Substitutions in a Minibinder Directed at TerB

The binder covers a largely helical surface near the C terminus of the tellurite resistance protein TerB from Clostridiaceae, where hydrophobic side chains lie among acidic and polar ones. All structures and outcomes below are model predictions, untested by experiment.

Target sequence: MFINEFNKRESIIFINLVQALANADEVFAHSEQILIDDYIKELSLNNETIEKLTYESAIEELSSSTDRIKNILYFELLGLALADGSYDEKEIKLLDNIAYKLNIDNAKQQDFINYFKMTKNVNDFITMNPECKIKLLKETAMDLI

Starting binder sequence: NARELLEAVIAAARSFLGPPNDDVDDDEYRIIRRFIRVVERNSPTMSDDDKLELAAMLLVLIEAFMERRRKRRRRR

The predicted pose of the binder on its target:
Amino acid sequence: MFINEFNKRESIIFINLVQALANADEVFAHSEQILIDDYIKELSLNNETIEKLTYESAIEELSSSTDRIKNILYFELLGLALADGSYDEKEIKLLDNIAYKLNIDNAKQQDFINYFKMTKNVNDFITMNPECKIKLLKETAMDLI
Amino acid sequence: NARELLEAVIAAARSFLGPPNDDVDDDEYRIIRRFIRVVERNSPTMSDDDKLELAAMLLVLIEAFMERRRKRRRRR
Repeated sequence: MFINEFNKRESIIFINLVQALANADEVFAHSEQILIDDYIKELSLNNETIEKLTYESAIEELSSSTDRIKNILYFELLGLALADGSYDEKEIKLLDNIAYKLNIDNAKQQDFINYFKMTKNVNDFITMNPECKIKLLKETAMDLI
Repeated sequence: NARELLEAVIAAARSFLGPPNDDVDDDEYRIIRRFIRVVERNSPTMSDDDKLELAAMLLVLIEAFMERRRKRRRRR
């Protein structure tokens, strides 16, 4: 939703953290490559070799990014984990560690969780114009991040 | 017409949520109220079909919220 605000380095870090989240839940692995390829295209990285980073290196590089970028990154990762419906203990622990390392405020974490609960109800209306849904949801999220 | 129906559903949704307050023990209330405001702001540019779908969606959203609140209160 907001990943277009990442610079190139932040985009590479995001891809690596998506991969780390995917690897935490091995059931997620074979459908995730489609998702990661879609992110690579959206981030304009599809003609580049994506540098592989360890989790610790990726997090350490983010320490110099703005709070807004850190909030967006956590928001987008949390949304991915909740969207597949199999939000398991390993994914929860990884996201909690990310939130801790990036200093994401506990109230903001709760706001994001409640936002994604609401979006599930909104997305159940599959007959509603998808562009309209995305616009309404994005505007609602802009005040949270 | 679709505009009038959506406006009525928005008003009904706000009535179910109650007046704006700072009761922090219901954080979902705050998110849903923000969503309703965004809906109201964007609705004038929507097609009639989109307005009708949005009205239906708002009713289901409020019902789901109220159901989650009832469950939390039963567990206390």

The binder has 76 residues, so every residue numbered above 100 belongs to the target. Binder helix 2 runs from the target's Asp111 past Met118 to Leu136 and Glu139, while helix 3 meets the loop bearing Phe125 and Met128. Each variant is built on, and compared with, the incumbent: the best design so far.

1. The predicted effect of R14W, D27S and I31V is stronger binding. Ser27, in a loop, hydrogen-bonds to Gln110, Asp111 and Asn114, where aspartate made little contact. Val31 keeps isoleucine's partners, including Tyr115, Met118 and Leu144, and position 14 makes no lasting contact either way. Credit cannot be divided, and all three carry forward.

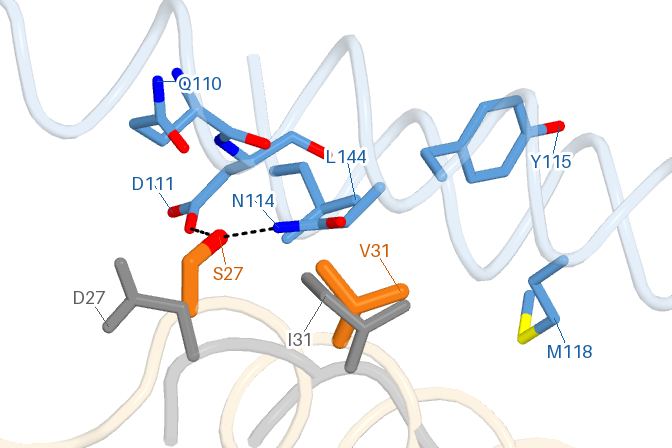
I31V and D27S near Gln110, Asp111, Asn114 and Met118, with old side chains gray, new ones orange and target residues blue. Only one of the repeated predictions is pictured each time, with dashes for its possible hydrogen bonds; the text counts only contacts that most of the models share.

2. V38A, A56E and L61E together bring a large predicted impairment. Ala38 keeps Leu136 but loses Glu139 and Thr140. On helix 3, Glu56 lies against Phe125, and Glu61 trades Met118 packing for a hydrogen bond to Asn121. Placing charges beside hydrophobic residues may be the cost.

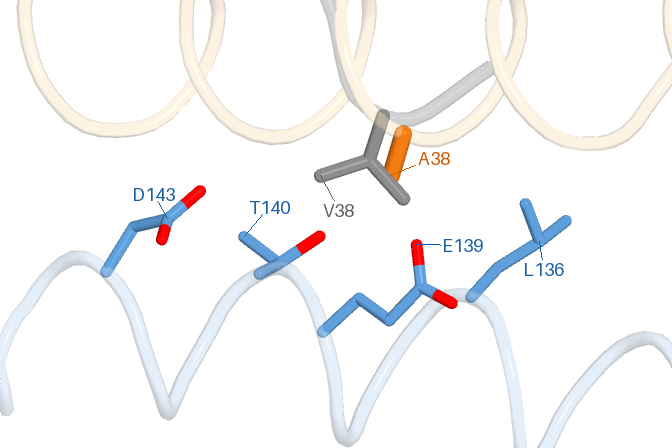
V38A beside Leu136, Glu139 and Thr140.

3. Carrying V38F and M46L, the binder is predicted to underperform the incumbent badly. Val38 rested on Leu136, Glu139 and Thr140, and loop residue Met46 on Cys132 and Leu136. The variant cannot be placed reliably, so crowding by the phenyl ring remains conjecture.

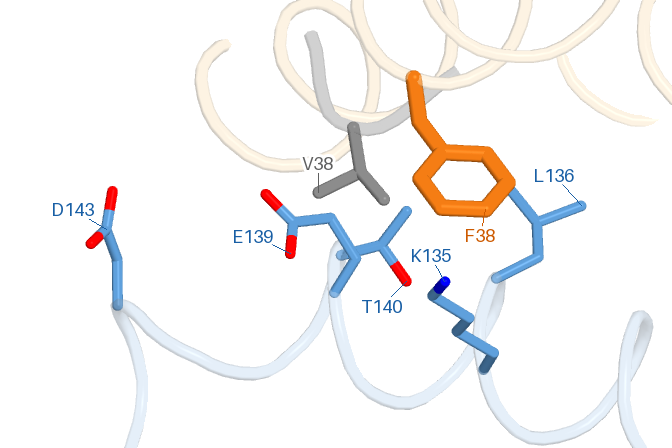
V38F with Leu136, Glu139 and Thr140.

4. For E53A, L54T and M57I, the computed verdict is no real difference. Ala53 gives up the hydrogen bond to Thr127, Thr54 only grazes leucine's partners Met128 and Leu136, and Ile57 preserves packing on Val122, Phe125 and Met128. This stretch of helix 3 seems to tolerate some trimming, but the incumbent stays.

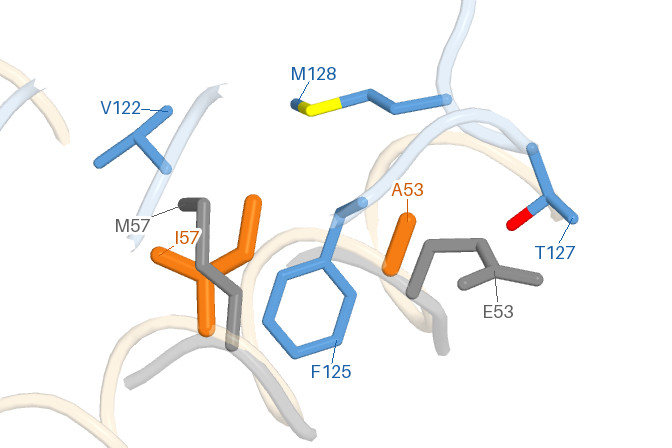
M57I and E53A facing Val122, Phe125, Thr127 and Met128.

5. With V39A and E53Y, predicted affinity sinks far below the incumbent's. Position 39 only brushes Leu136 before and after. Tyr53 packs on Thr127 and Met128 without glutamate's hydrogen bond, and Leu54 loses Met128. The ring may disturb the fit, or Ala39 may weaken the binder's own packing.

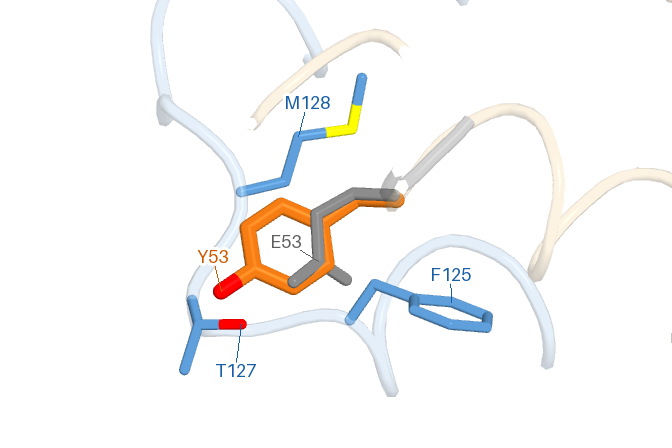
E53Y near Phe125, Thr127 and Met128.

6. R34A and V38A send predicted binding up, and both carry forward. Ala34 exchanges arginine's contacts with the Asp143 backbone and Leu144 for Thr140, while Ala38 retains only light contact. Small residues may let helix 2 settle better, with Asn42 now packing on Lys135. The result also shifts suspicion for variant 2 toward its glutamates.

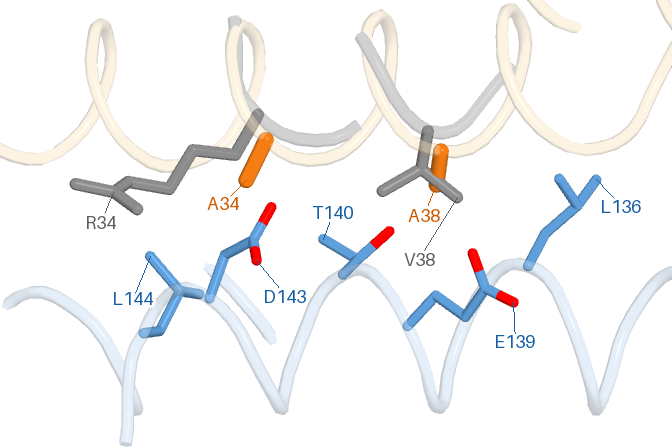
V38A and R34A opposite Leu136, Thr140, Asp143 and Leu144.

7. The expected effect of D49N and M57I is binding neither stronger nor weaker. Asn49 on helix 3 gains a hydrogen bond to the Thr127 backbone, and Ile57 covers Val122 and Phe125 as methionine does. The added bond brings no evident benefit, and neither substitution is kept.

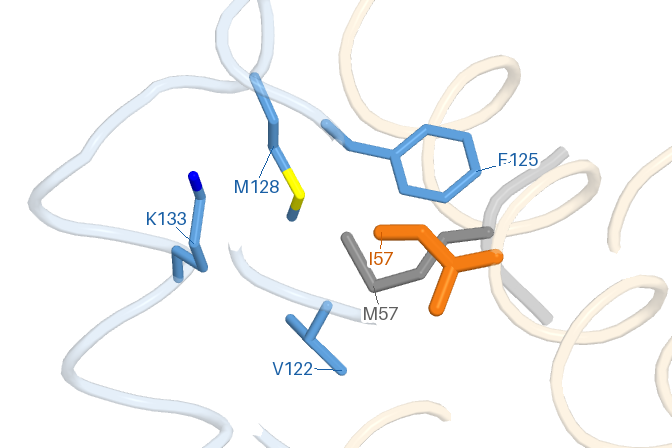
M57I near Val122, Phe125 and Met128.

8. R30V, N42H and L61Q amount to a severe modelled impairment. Val30 cannot form arginine's salt bridge to Asp111, His42 lacks asparagine's hydrogen bonds to Lys135 and Glu139, and Gln61 loosens the packing on Met118 and Asn121. Any of these losses could contribute.

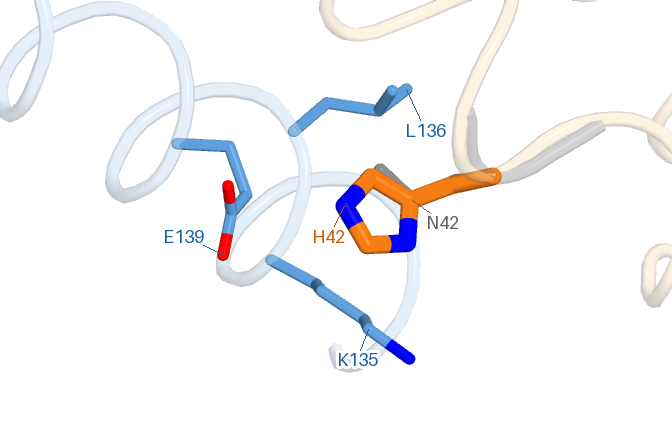
N42H beside Lys135, Leu136 and Glu139.

9. Bearing S27D, N42K and E53D, the binder is predicted to outperform the incumbent. Lys42 replaces neutral hydrogen bonds with a salt bridge to Glu139, and the shorter Asp53 keeps Met128 while releasing Thr127. The restored Asp27 holds only a backbone hydrogen bond to Asn114, so serine's network appears dispensable. All three carry forward.

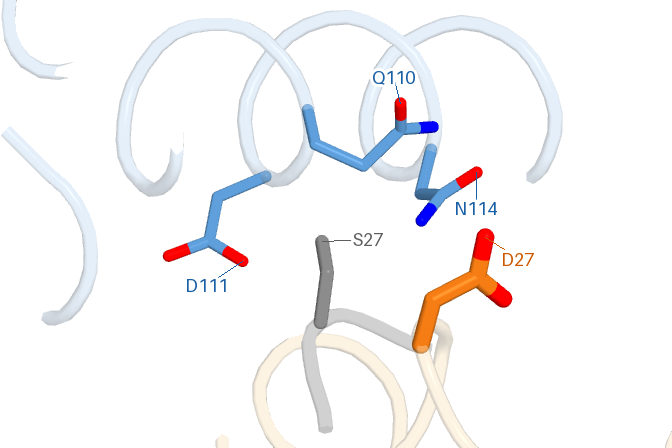
S27D near Gln110, Asp111 and Asn114.

10. For K42N, D53Q and M57I, the predicted verdict is much worse. Asn42 swaps the salt bridge for hydrogen bonds, Gln53 only skims the target loop, and Ile57 loses Met128. Since Ile57 was tolerated earlier, the other substitutions, or the combination, seem more suspect.

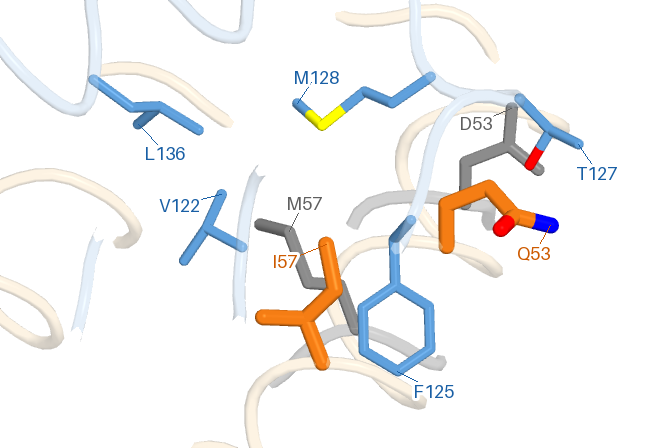
M57I and D53Q by Val122, Phe125, Thr127 and Met128.

11. With L54T, A56E and M57I, computed affinity falls below the incumbent's. Thr54 weakens packing on Met128 and Leu136, Ile57 keeps methionine's partners, and Glu56 presses on Phe125. Thr54 and Ile57 were tolerated in variant 4, which suggests that a carboxylate suits this aromatic neighbour poorly.

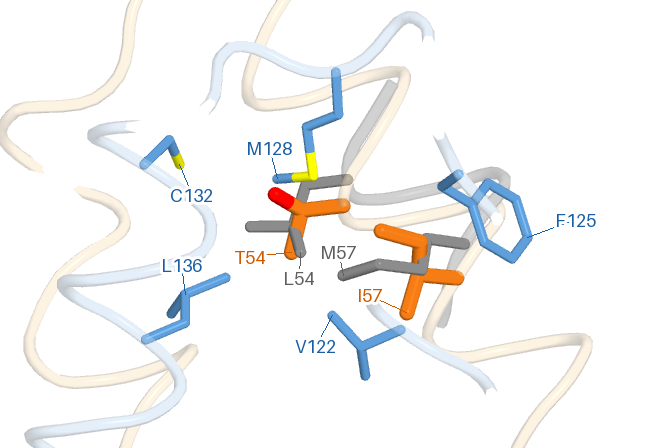
M57I and L54T against Val122, Phe125, Met128 and Leu136.

12. R30H, F35T and K42F send predicted binding sharply down. No dependable complex emerges, so the new contacts are unknown. The substitutions remove the salt-bridging side chains facing Asp111 and Glu139, along with the central ring that packs on Met118 and Val122.

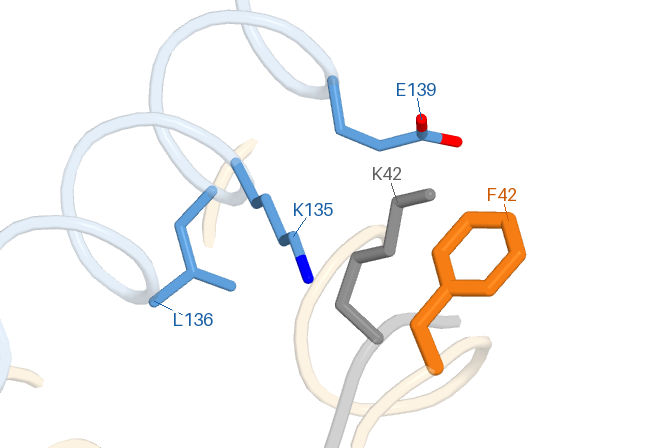
K42F near Lys135, Leu136 and Glu139, with the variant laid onto the earlier design's pose.

13. The modelled effect of K42N and D49N is essentially unchanged binding, and the incumbent stands. Asn42 hydrogen-bonds to Glu139 in place of the salt bridge, while position 49 stays clear of the target. Lysine thus seems optional, which points toward Gln53 in variant 10.

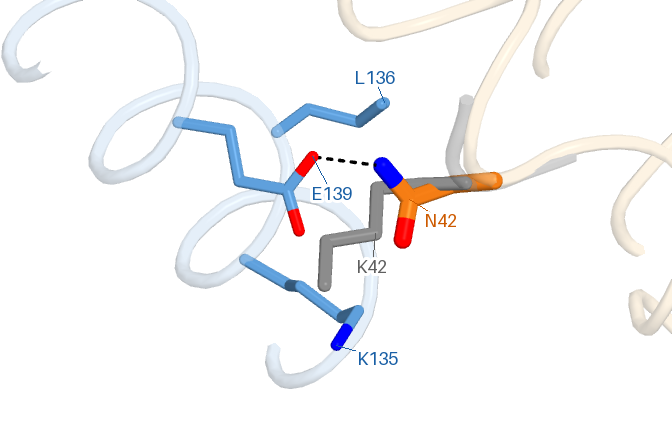
K42N beside Lys135, Leu136 and Glu139.

14. F35Y, A38P and D50E produce a large predicted impairment. The model finds no trustworthy arrangement. Proline could distort helix 2, tyrosine adds a hydroxyl where Phe35 meets Met118 and Val122, and glutamate lengthens a side chain that fitted against Asn129 and Cys132.

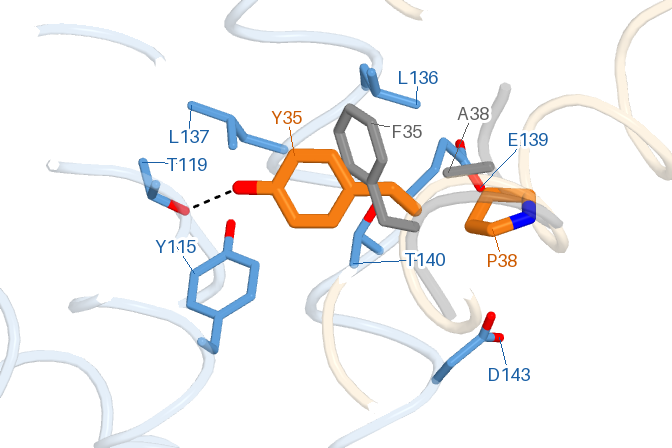
F35Y and A38P with Tyr115, Leu136, Glu139 and Thr140.

15. Carrying D27Q, D53F and V60M, the binder is expected to underperform the incumbent by a wide margin. Gln27 loses the backbone bond to Asn114, and Met60 stays on Phe125. Phe53 adds Thr127 packing, but Asp50 loses its bond to Asn129. As in variant 5, a ring at 53 may fit poorly.

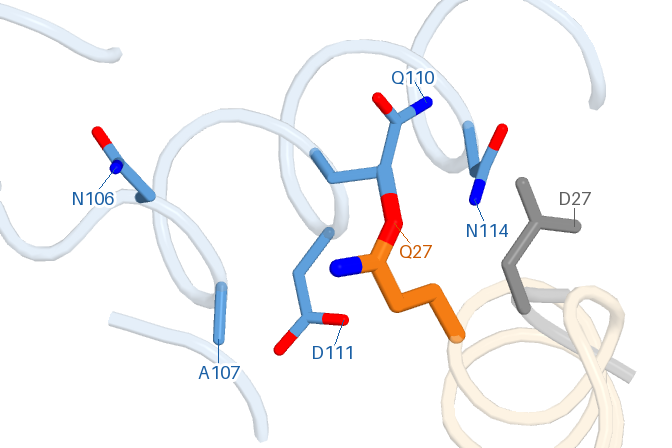
D27Q near Gln110, Asp111 and Asn114.

16. For R30K, K42Q and M57L, the computed verdict is worse. Lys30 still pairs with Asp111, Gln42 hydrogen-bonds to Lys135 and Glu139, and Leu57 keeps methionine's partners. However, Asp27 loses Asn114 and approaches the like-charged Asp111, a possible penalty.

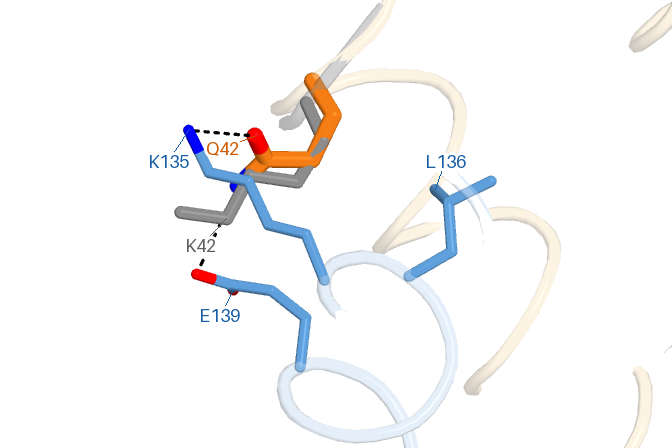
K42Q beside Lys135, Leu136 and Glu139.

17. With M57I and V60R, predicted affinity drops well below the incumbent's. Ile57 loses Met128, and Arg60 replaces valine against Phe125. Given the earlier tolerance of Ile57, the long, charged arginine is the likelier cause.

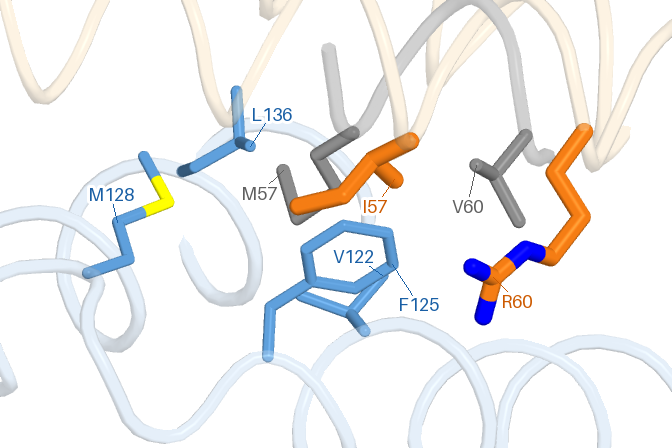
M57I and V60R by Val122, Phe125 and Met128.

18. E28S, A34D and R68Q send modelled binding steeply down. The resulting placement is uncertain. Glu28 and Arg68 contributed little direct contact, whereas Ala34 packed on Asp143 and Leu144, so repulsion between Asp34 and Asp143 is plausible.

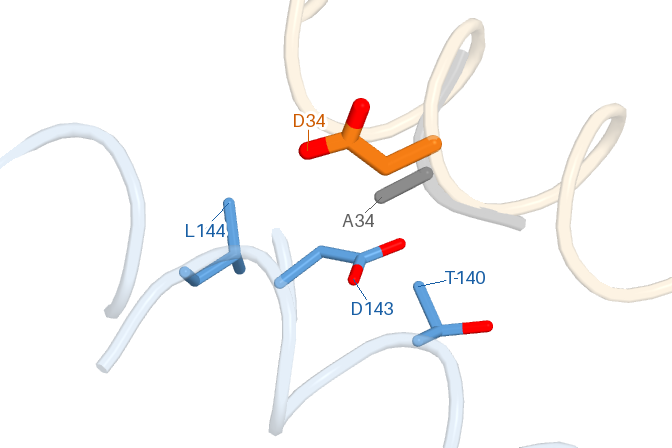
A34D with Thr140, Asp143 and Leu144.

19. The predicted effect of R30K, V31T and L61I is much weaker binding. Lys30 keeps the salt bridge, and Ile61 packs on Asn121, which leucine only grazed. Thr31 hydrogen-bonds to the Asp111 backbone but loses Leu144, and its hydroxyl may suit the hydrophobic patch poorly.

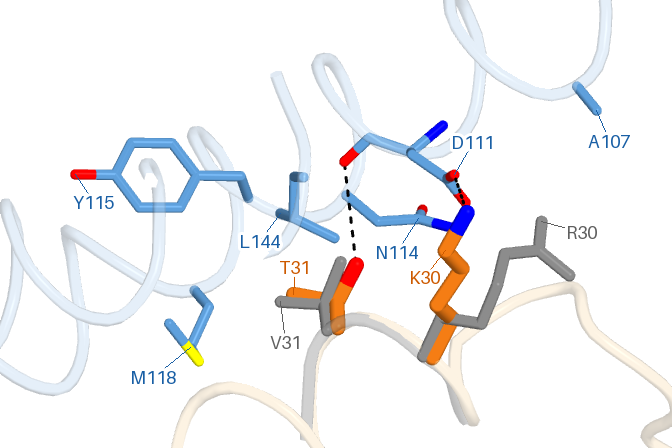
V31T and R30K near Asp111, Tyr115, Met118 and Leu144.

The best design is variant 9, with a confidently modelled interface and much stronger predicted binding than the start. Its net substitutions are R14W, I31V, R34A, V38A, N42K and E53D.

Final binder sequence: NARELLEAVIAAAWSFLGPPNDDVDDDEYRVIRAFIRAVERKSPTMSDDDKLDLAAMLLVLIEAFMERRRKRRRRR

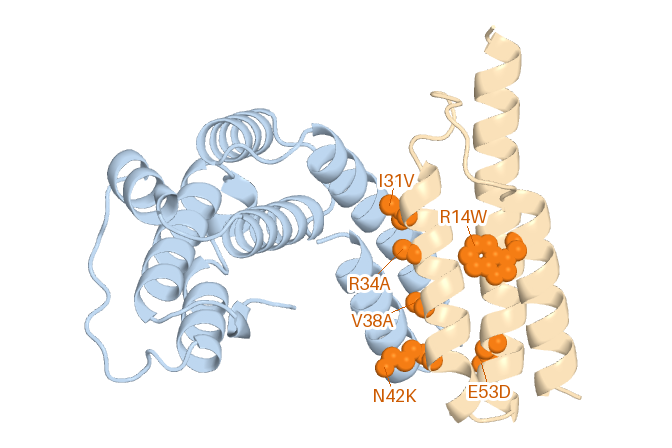
The final complex, with the target pale blue, the binder pale orange and side chains differing from the start shown as orange spheres.

Because substitutions came in groups, preferences at single positions remain inferences. The predictions favor a hydrophobic centre: Val31 against Tyr115, Met118 and Leu144, Phe35 against Met118 and Val122, and methionine, or sometimes isoleucine, at 57 against Val122 and Phe125. Met46 and Leu54 extend this packing to Leu136, and Val60 and Leu61 are best retained. Around the centre, they favor Arg30 facing Asp111, Arg41 facing Glu139 and Asp143, lysine or asparagine at 42, and Asp50 beside Asn129. Alanine suits 34 and 38, and aspartate suits 53. They disfavor rings at 38, 42 and 53, proline at 38, acids at 34 and 56, long side chains at 60, and polar replacements at 31, 35 and 61.